A tryptophan stands midway along a β-strand of the target, a TonB C-terminal domain-containing protein from unclassified Elusimicrobiota (the sequence may be just one domain). The binder, a nanobody, lays its CDR3 loop alongside this strand. Nothing here has been tested at the bench: structures and effects on binding alike are model predictions.

Target: MGNRRILKRVSPVSPDWVATRSLDLTVTVRFQVLPDGRVKPGAVIQKTSGFPDIDTRAIKALSQWRFQPVEAKAGAAEVWGRVTFRFTS

Starting nanobody: QVQLQESGGGLVQAGGSLRLSCAASGSISGFDELGWYRQAPGKQRELVAVITRRGTTYADSVKGRFTISRDNAKNTVYLQMDSLRPEDTAVYYCNAETDGDVSLSYWGQGTQVTVSS

Computed backbone of the complex, before any changes:
């Protein structure tokens, strides 16, 4: 099993036009988790949904996530993560 | 947090062999992807080999010479490096990624491999 649990997971808010257009969108985001469990600012879109509004909503939701903290030690590093958000009608 | 520790690097003459080991502080059976990367001076870190549940993948430059394997009981990943060349000189890093809808990526500190001509 991986080492860091997700303590708080926030889903992105899907805009009405996704359902209206019968779309099935995904966005893949690369991010870093700080030793205290927060998501580091500056998350990167690895695979865009094709819509900047959707990509922004995914990053906004991810910024609110919290991971299990680890003890900060000399040389403690951020951990890279990857997540795919799905927006469906 | 899982910690990864590489070992087995060193100095070897061209044509020689080395076996790198990457010991994990916890179970590796839950990781979707385990791999080896390398970084030569002045170059970007590059993929060498990766092992997943679906199989293995190798960089073209190492195919037929390097073999990645895993031993879940020992929580260890190996890289057997045969027919070594001076171009293989680099710091070799172990990497592990967790499975699931959210994956986290863990890196070791690296082990130096130096291949003399």
């Amino acid at each position: 099993m991986g080492n860091r649990r997700i303590l708080k997971r926030v889903s992105p808010v899907s805009p009405d036009w996704v359902a209206t257009r019968s779309l099935d969108l995904t966005v893949t985001v690369r991010f870093q988790v700080l030793p205290d469990g927060r998501v580091k600012p500056g998350a990167v879109i690895q695979k865009t949904s094709g819509f900047p509004d959707i990509d922004t909503r995914a990053i906004k939701a991810l910024s609110q996530w919290r991971f299990q903290p680890v003890e900060a030690k000399a040389g403690a590093a951020e951990v890279w993560g990857r997540v795919t958000f799905r927006f469906t009608s | 947090q899982v910690q990864l520790q590489e070992s087995g690097g060193g100095l070897v003459q061209a044509g020689g062999s080395l076996r790198l080991s990457c010991a994990a502080s916890g179970s590796i059976s839950g990781f979707d992807e385990l791999g080896w990367y390398r970084q030569a001076p002045g170059k970007q870190r590059e993929l060498v080999a990766v092992i997943t549940r679906r199989g293995t993948t190798y960089a073209d430059s190492v195919k037929g010479r390097f073999t990645i394997s895993r031993d879940n009981a020992k929580n260890t990943v190996y890289l057997q490096m045969d027919s070594l060349r001076p171009e293989d000189t680099a710091v070799y890093y172990c990497n592990a990624e967790t499975d699931g809808d959210v994956s986290l990526s863990y890196w070791g500190q690296g082990t130096q491999v130096t291949v003399s001509s």

Numbering is sequential along each chain, not by an antibody scheme. At the outset, binder Ser103 and Ser105 form backbone hydrogen bonds with target Arg82 and Trp80, while binder Val102 and Leu104 lie against largely hydrophobic surface. Edits are always to the binder, and each step is compared with the best design so far, called the reference.

The first step, Asp99→Phe, replaces a CDR3 residue that has no steady contact with the target. The edit is predicted to be beneficial and becomes the reference. Phe99 makes no steady contact either, so any effect is probably indirect. Binder Trp107 and Gln109 gain hydrogen bonds to the backbone of target Glu78 and Ala76, respectively, while binder Leu104 loses touch with target Phe31 and Phe67.

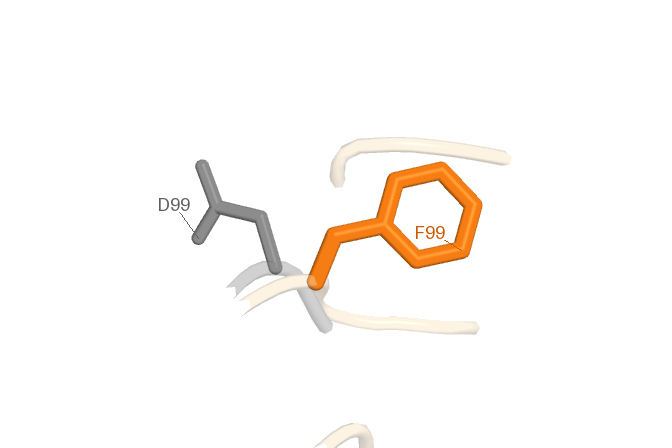
Asp99→Phe, with the old side chain gray and the new one orange; target residues, blue in the close-ups, are too distant to appear here. Here and below, any dashes link polar atoms that lie close in one sampled model; a bond that most other predictions lack is treated as absent in the text.

Leu104→Val shortens a CDR3 side chain that now rests against target Arg4. This is predicted to be strongly deleterious. The complex cannot be modelled with confidence, perhaps because valine is too short to reach the target surface.

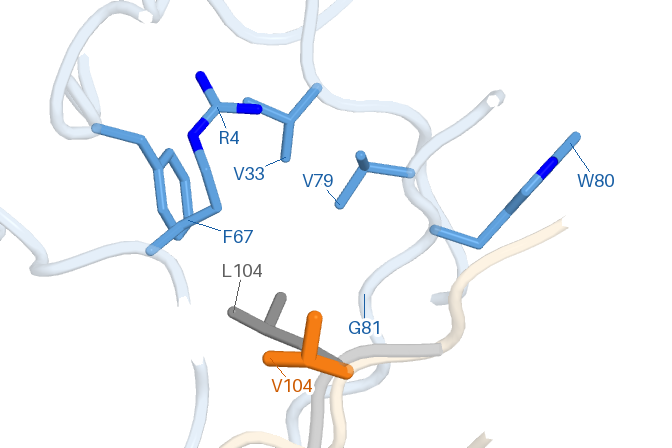
Leu104→Val, with target Arg4, Val33, Phe67 and Val79.

Val102→Tyr enlarges a residue touching target Ile6, Trp65 and Val83. The predicted effect is neutral, and valine stays. Tyrosine keeps those neighbours and adds target Arg9 and Phe67, so there seems to be room for a ring but little reward for it.

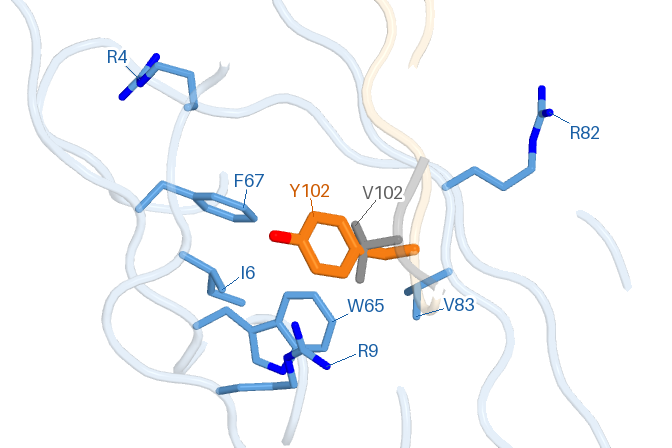
Val102→Tyr, with target Ile6, Arg9, Trp65, Phe67 and Val83.

Asp101→Leu alters the CDR3 residue that forms a salt bridge with target Arg9. It is predicted to be deleterious and is dropped. Leucine still lies against the arginine but cannot pair with its charge, which probably accounts for the cost.

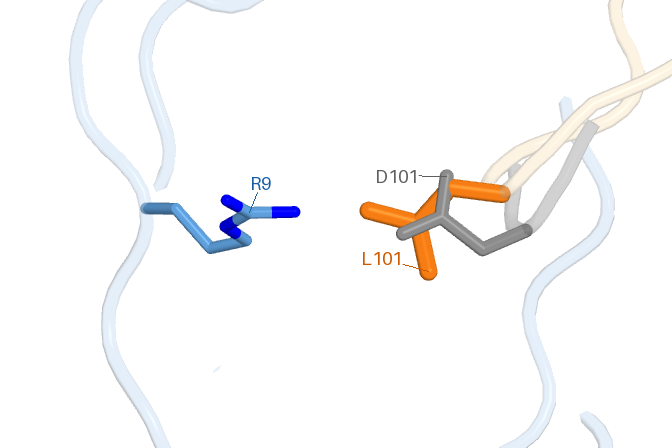
Asp101→Leu, beside target Arg9.

Leu104→Trp puts an indole in place of the leucine leaning on target Arg4. Predicted to be beneficial, it gives a new reference. Trp104 touches target Asn3, Arg4, Phe31, Val33, Phe67, Val79, Trp80 and Gly81, while binder Val102 gives up target Ile6 and Trp65. The broad ring appears to fill a mostly hydrophobic hollow that leucine occupies poorly and valine would fill even less.

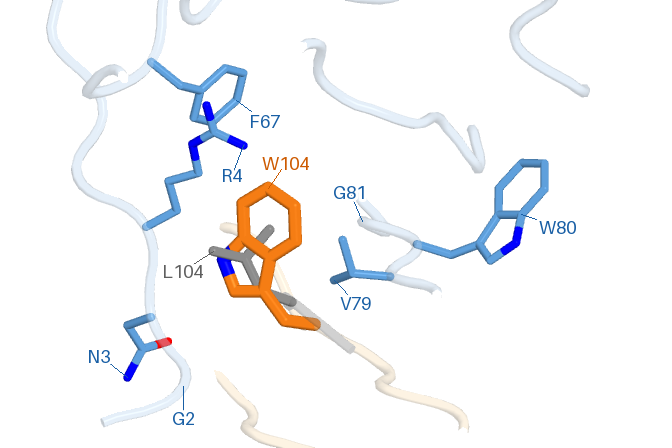
Leu104→Trp, with target Asn3, Arg4, Phe67, Val79 and Trp80.

In CDR1, Gly26→Leu adds a side chain where glycine only grazes target Met1. The edit is predicted to be neutral and is not kept. Leucine settles against Met1, but binder Val2 and Phe31 lose their contacts with it, so the gain and losses may cancel.

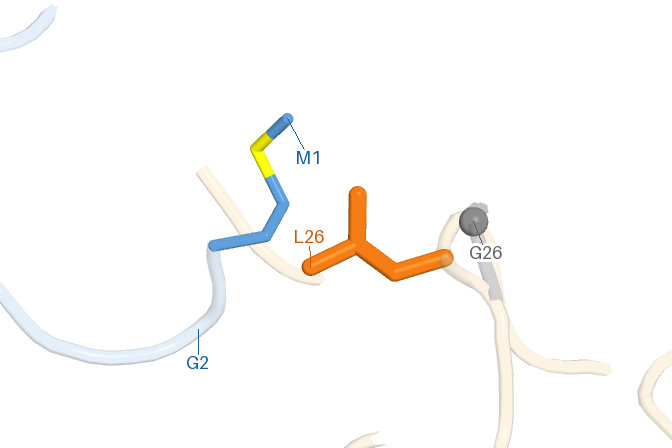
Gly26→Leu, beside target Met1 and Gly2.

The next step combines Gly26→Asp, near target Met1; Ser103→Gln, at the backbone link to target Arg82; and Trp104→Gln, in the hollow. Together they are predicted to be strongly deleterious. No reliable binding geometry emerges. Trading the indole for a smaller, polar amide is a plausible cause, though the edits cannot be separated.

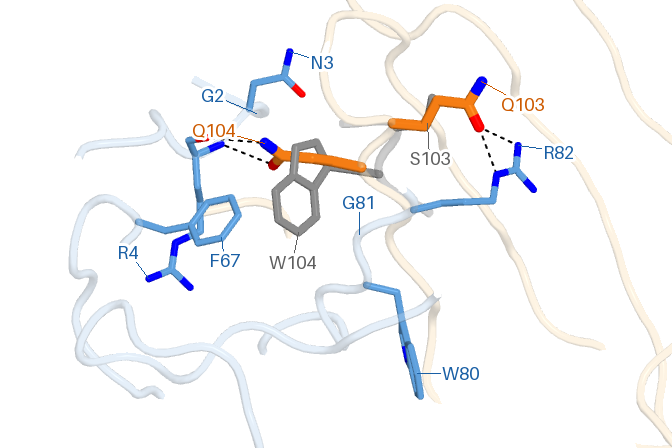
Trp104→Gln and Ser103→Gln, with target Arg4, Phe67, Trp80 and Arg82.

Thr98→Ile changes a CDR3 residue that hydrogen-bonds to target Asn3 and the backbone of Gly2. The prediction is neutral, leaving the reference unchanged. Isoleucine touches both residues without those bonds, and binder Trp104 picks up a hydrogen bond to Asn3, which may compensate.

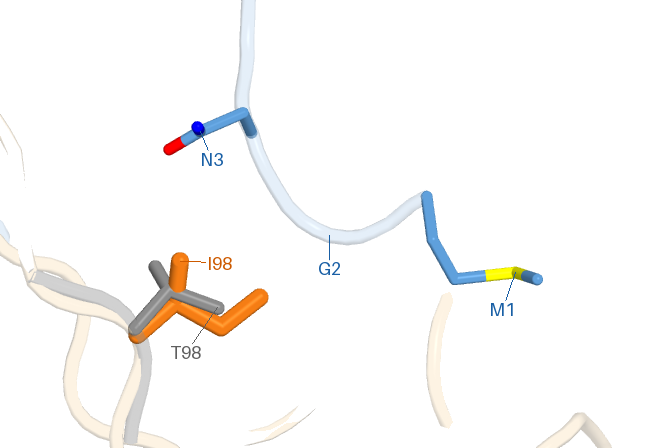
Thr98→Ile, with target Met1, Gly2 and Asn3.

Val102→Asp introduces a charge where valine now meets target Phe31, Gly81 and Val83. A strongly deleterious effect is predicted, and the binder's placement becomes uncertain. A carboxylate would have to shed water to sit on this nonpolar patch, a penalty that valine and tyrosine largely avoid.

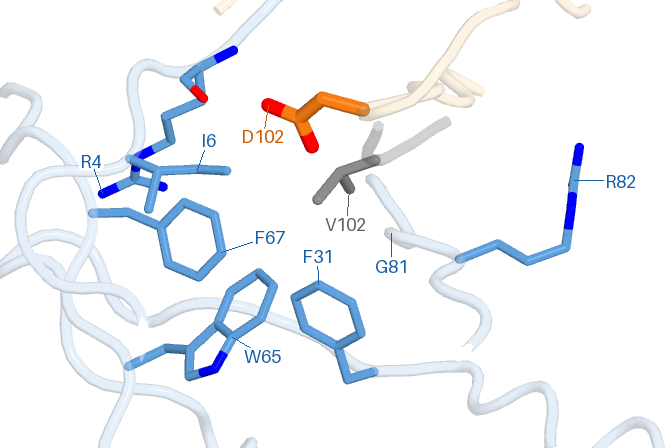
Val102→Asp, laid onto the earlier design's pose, with target Ile6, Phe31, Trp65 and Phe67.

Phe31→Tyr in CDR1, where the binder touches target Met1 and Gly2, comes with Val102→Phe on the nonpolar patch and Ser105→Phe opposite target Trp80. The set is predicted to be strongly deleterious. Binder Phe102 and Phe105 both spread over more target surface, but Tyr31 keeps only Met1, and binder Gln1 and Gln3 lose contacts with the target loop spanning Val70 to Ala74. The added bulk may shift the binder, though no single edit can be blamed.

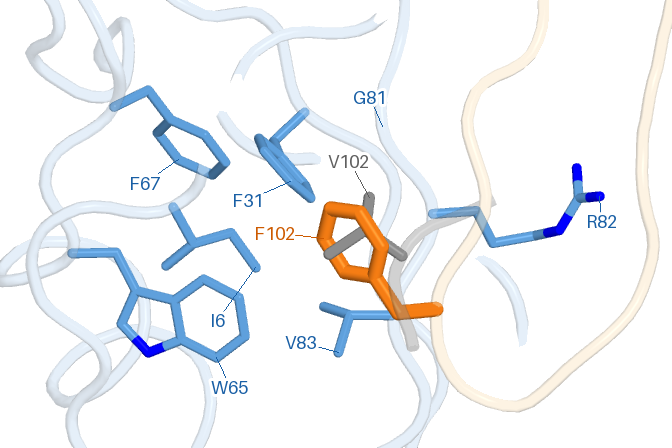
Val102→Phe, with target Ile6, Phe31, Trp65, Phe67 and Val83.

Another step joins Phe31→Trp, beside target Met1 and Gly2, with Asp101→Met at the Arg9 salt bridge and Ser103→Arg against target Arg82. This too is predicted to be strongly deleterious. Binder Trp31 retains only Gly2, Met101 touches target Arg9 and Trp65 without a salt bridge, and Arg103 brings a positive charge close to Arg82. Lost attraction and new repulsion may both contribute.

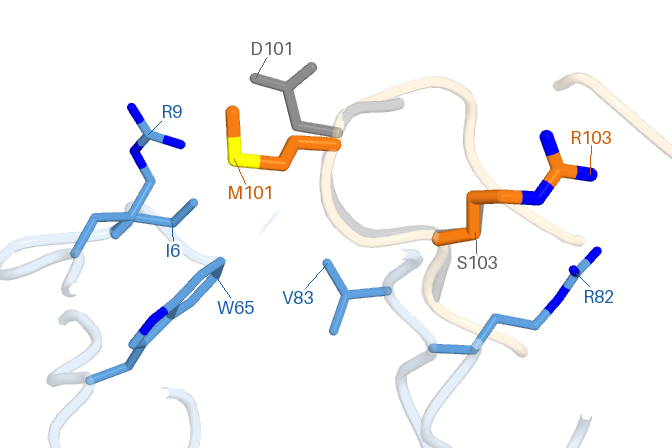
Asp101→Met and Ser103→Arg, with target Arg9, Trp65 and Arg82.

Ser105→Asn alters a residue that holds target Trp80 through its backbone. The edit is predicted to be deleterious and is set aside. That bond survives, while binder Gln1, Phe31 and Thr98 lose contacts and binder Glu97 regains a salt bridge to target Arg82 seen in the starting design.

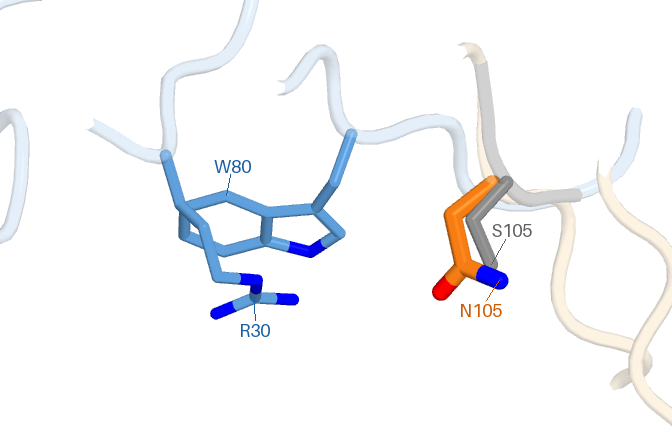
Ser105→Asn, with target Arg30 and Trp80.

Ser105→Arg tries a longer, positive side chain at the same backbone link. Here the predicted effect is neutral, and serine remains. The contacts change just as they do with asparagine, so they do not explain the different outcomes.

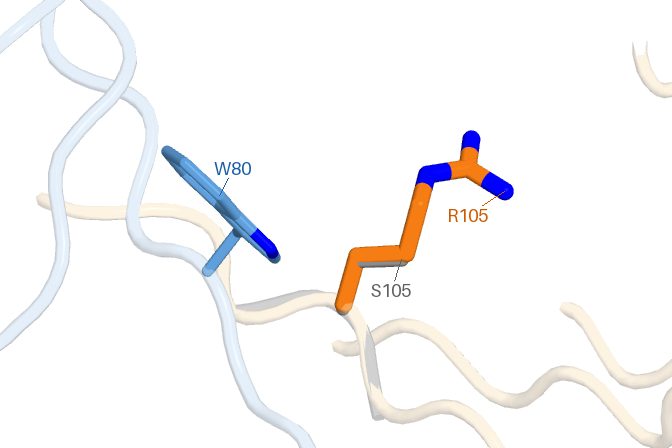
Ser105→Arg, beside target Trp80.

Thr98→Ile, beside target Gly2 and Asn3, is now combined with Asp101→Glu at the Arg9 salt bridge and Ser103→Thr against target Arg82. The combination is predicted to be beneficial, and all three edits enter the reference. Ile98 touches Gly2, Glu101 keeps the salt bridge while also lying against Arg9, and Thr103 preserves the backbone bond. Binder Glu97 pairs with Arg82, and Val102 reaches target Phe67. Since Ile98 alone is neutral, the gain probably involves the other edits, but neither is tested separately.

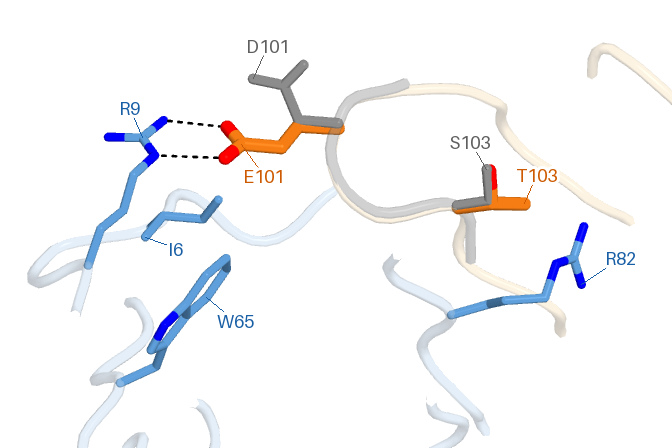
Asp101→Glu and Ser103→Thr, with target Arg9, Trp65 and Arg82.

Ser105→Asp places an acid at the backbone link to target Trp80. It is predicted to be strongly deleterious. Asp105 keeps the link and even forms a salt bridge with target Arg30, but binder Val2 and Tyr106 lose target Ala77. The new pairing may pull the binder out of position, although the contacts hardly explain so large a cost.

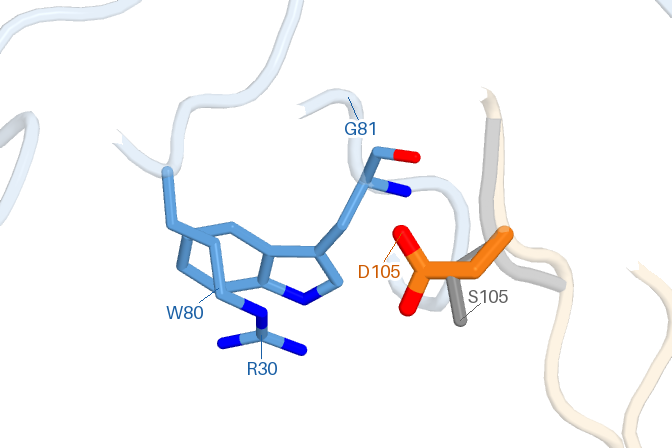
Ser105→Asp, with target Arg30, Trp80 and Gly81.

Tyr106→Ile replaces a CDR3 residue that touches target Gly2, Ala77 and Val79 and hydrogen-bonds to the Gly2 backbone. The predicted effect is deleterious, so tyrosine stays. Isoleucine loses that bond and Ala77, and binder Gln1 and Val2 lose contacts with the target loop containing Ala77. Tyrosine's reach and hydroxyl probably help hold this end of the interface together.

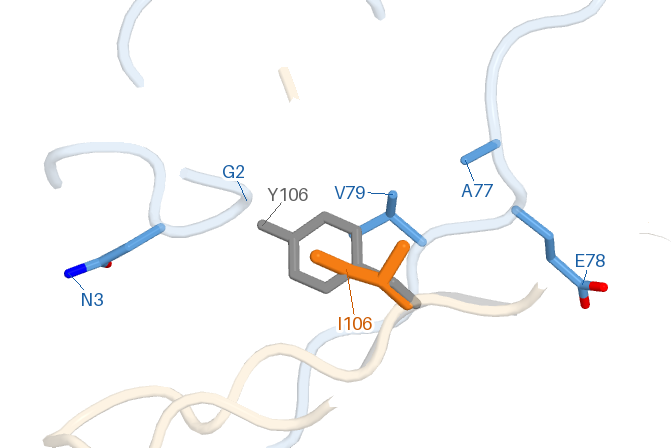
Tyr106→Ile, with target Gly2, Ala77 and Val79.

The best design overall carries Thr98→Ile, Asp99→Phe, Asp101→Glu, Ser103→Thr and Leu104→Trp. Its interface is modelled with confidence, and it is predicted to be a large improvement on the start.

Final nanobody: QVQLQESGGGLVQAGGSLRLSCAASGSISGFDELGWYRQAPGKQRELVAVITRRGTTYADSVKGRFTISRDNAKNTVYLQMDSLRPEDTAVYYCNAEIFGEVTWSYWGQGTQVTVSS

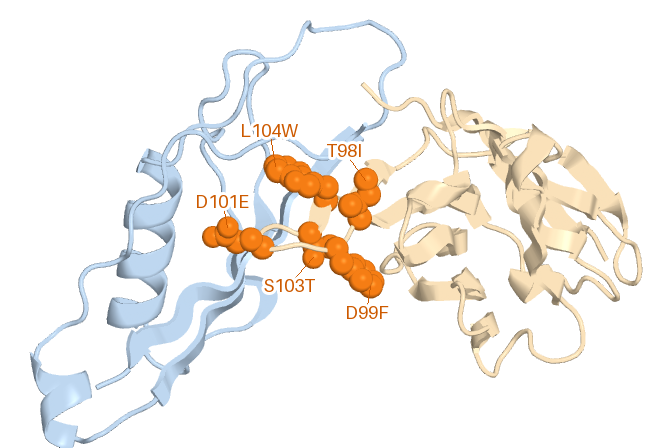
The final complex, with the target pale blue, the binder pale orange and the side chains that differ from the start as orange spheres.

The predictions favor a binder whose backbone at positions 103, 105 and 107 pairs with target Arg82, Trp80 and Glu78. Position 104 wants a large aromatic side chain for the hollow by target Phe31, Val33 and Phe67, and position 102 a nonpolar one, for which valine suffices. Acids at 101 and 97 meet target Arg9 and Arg82. Threonine or serine suits 103, serine suits 105, and tyrosine suits 106. Phenylalanine is preferred to aspartate at 99 despite making no steady contact.

The same predictions argue against a small side chain at 104, an acid at 102, loss of the charge at 101, and aspartate or asparagine at 105. With less certainty, because they appear only in combinations, they also disfavor glutamine at 104 and arginine at 103.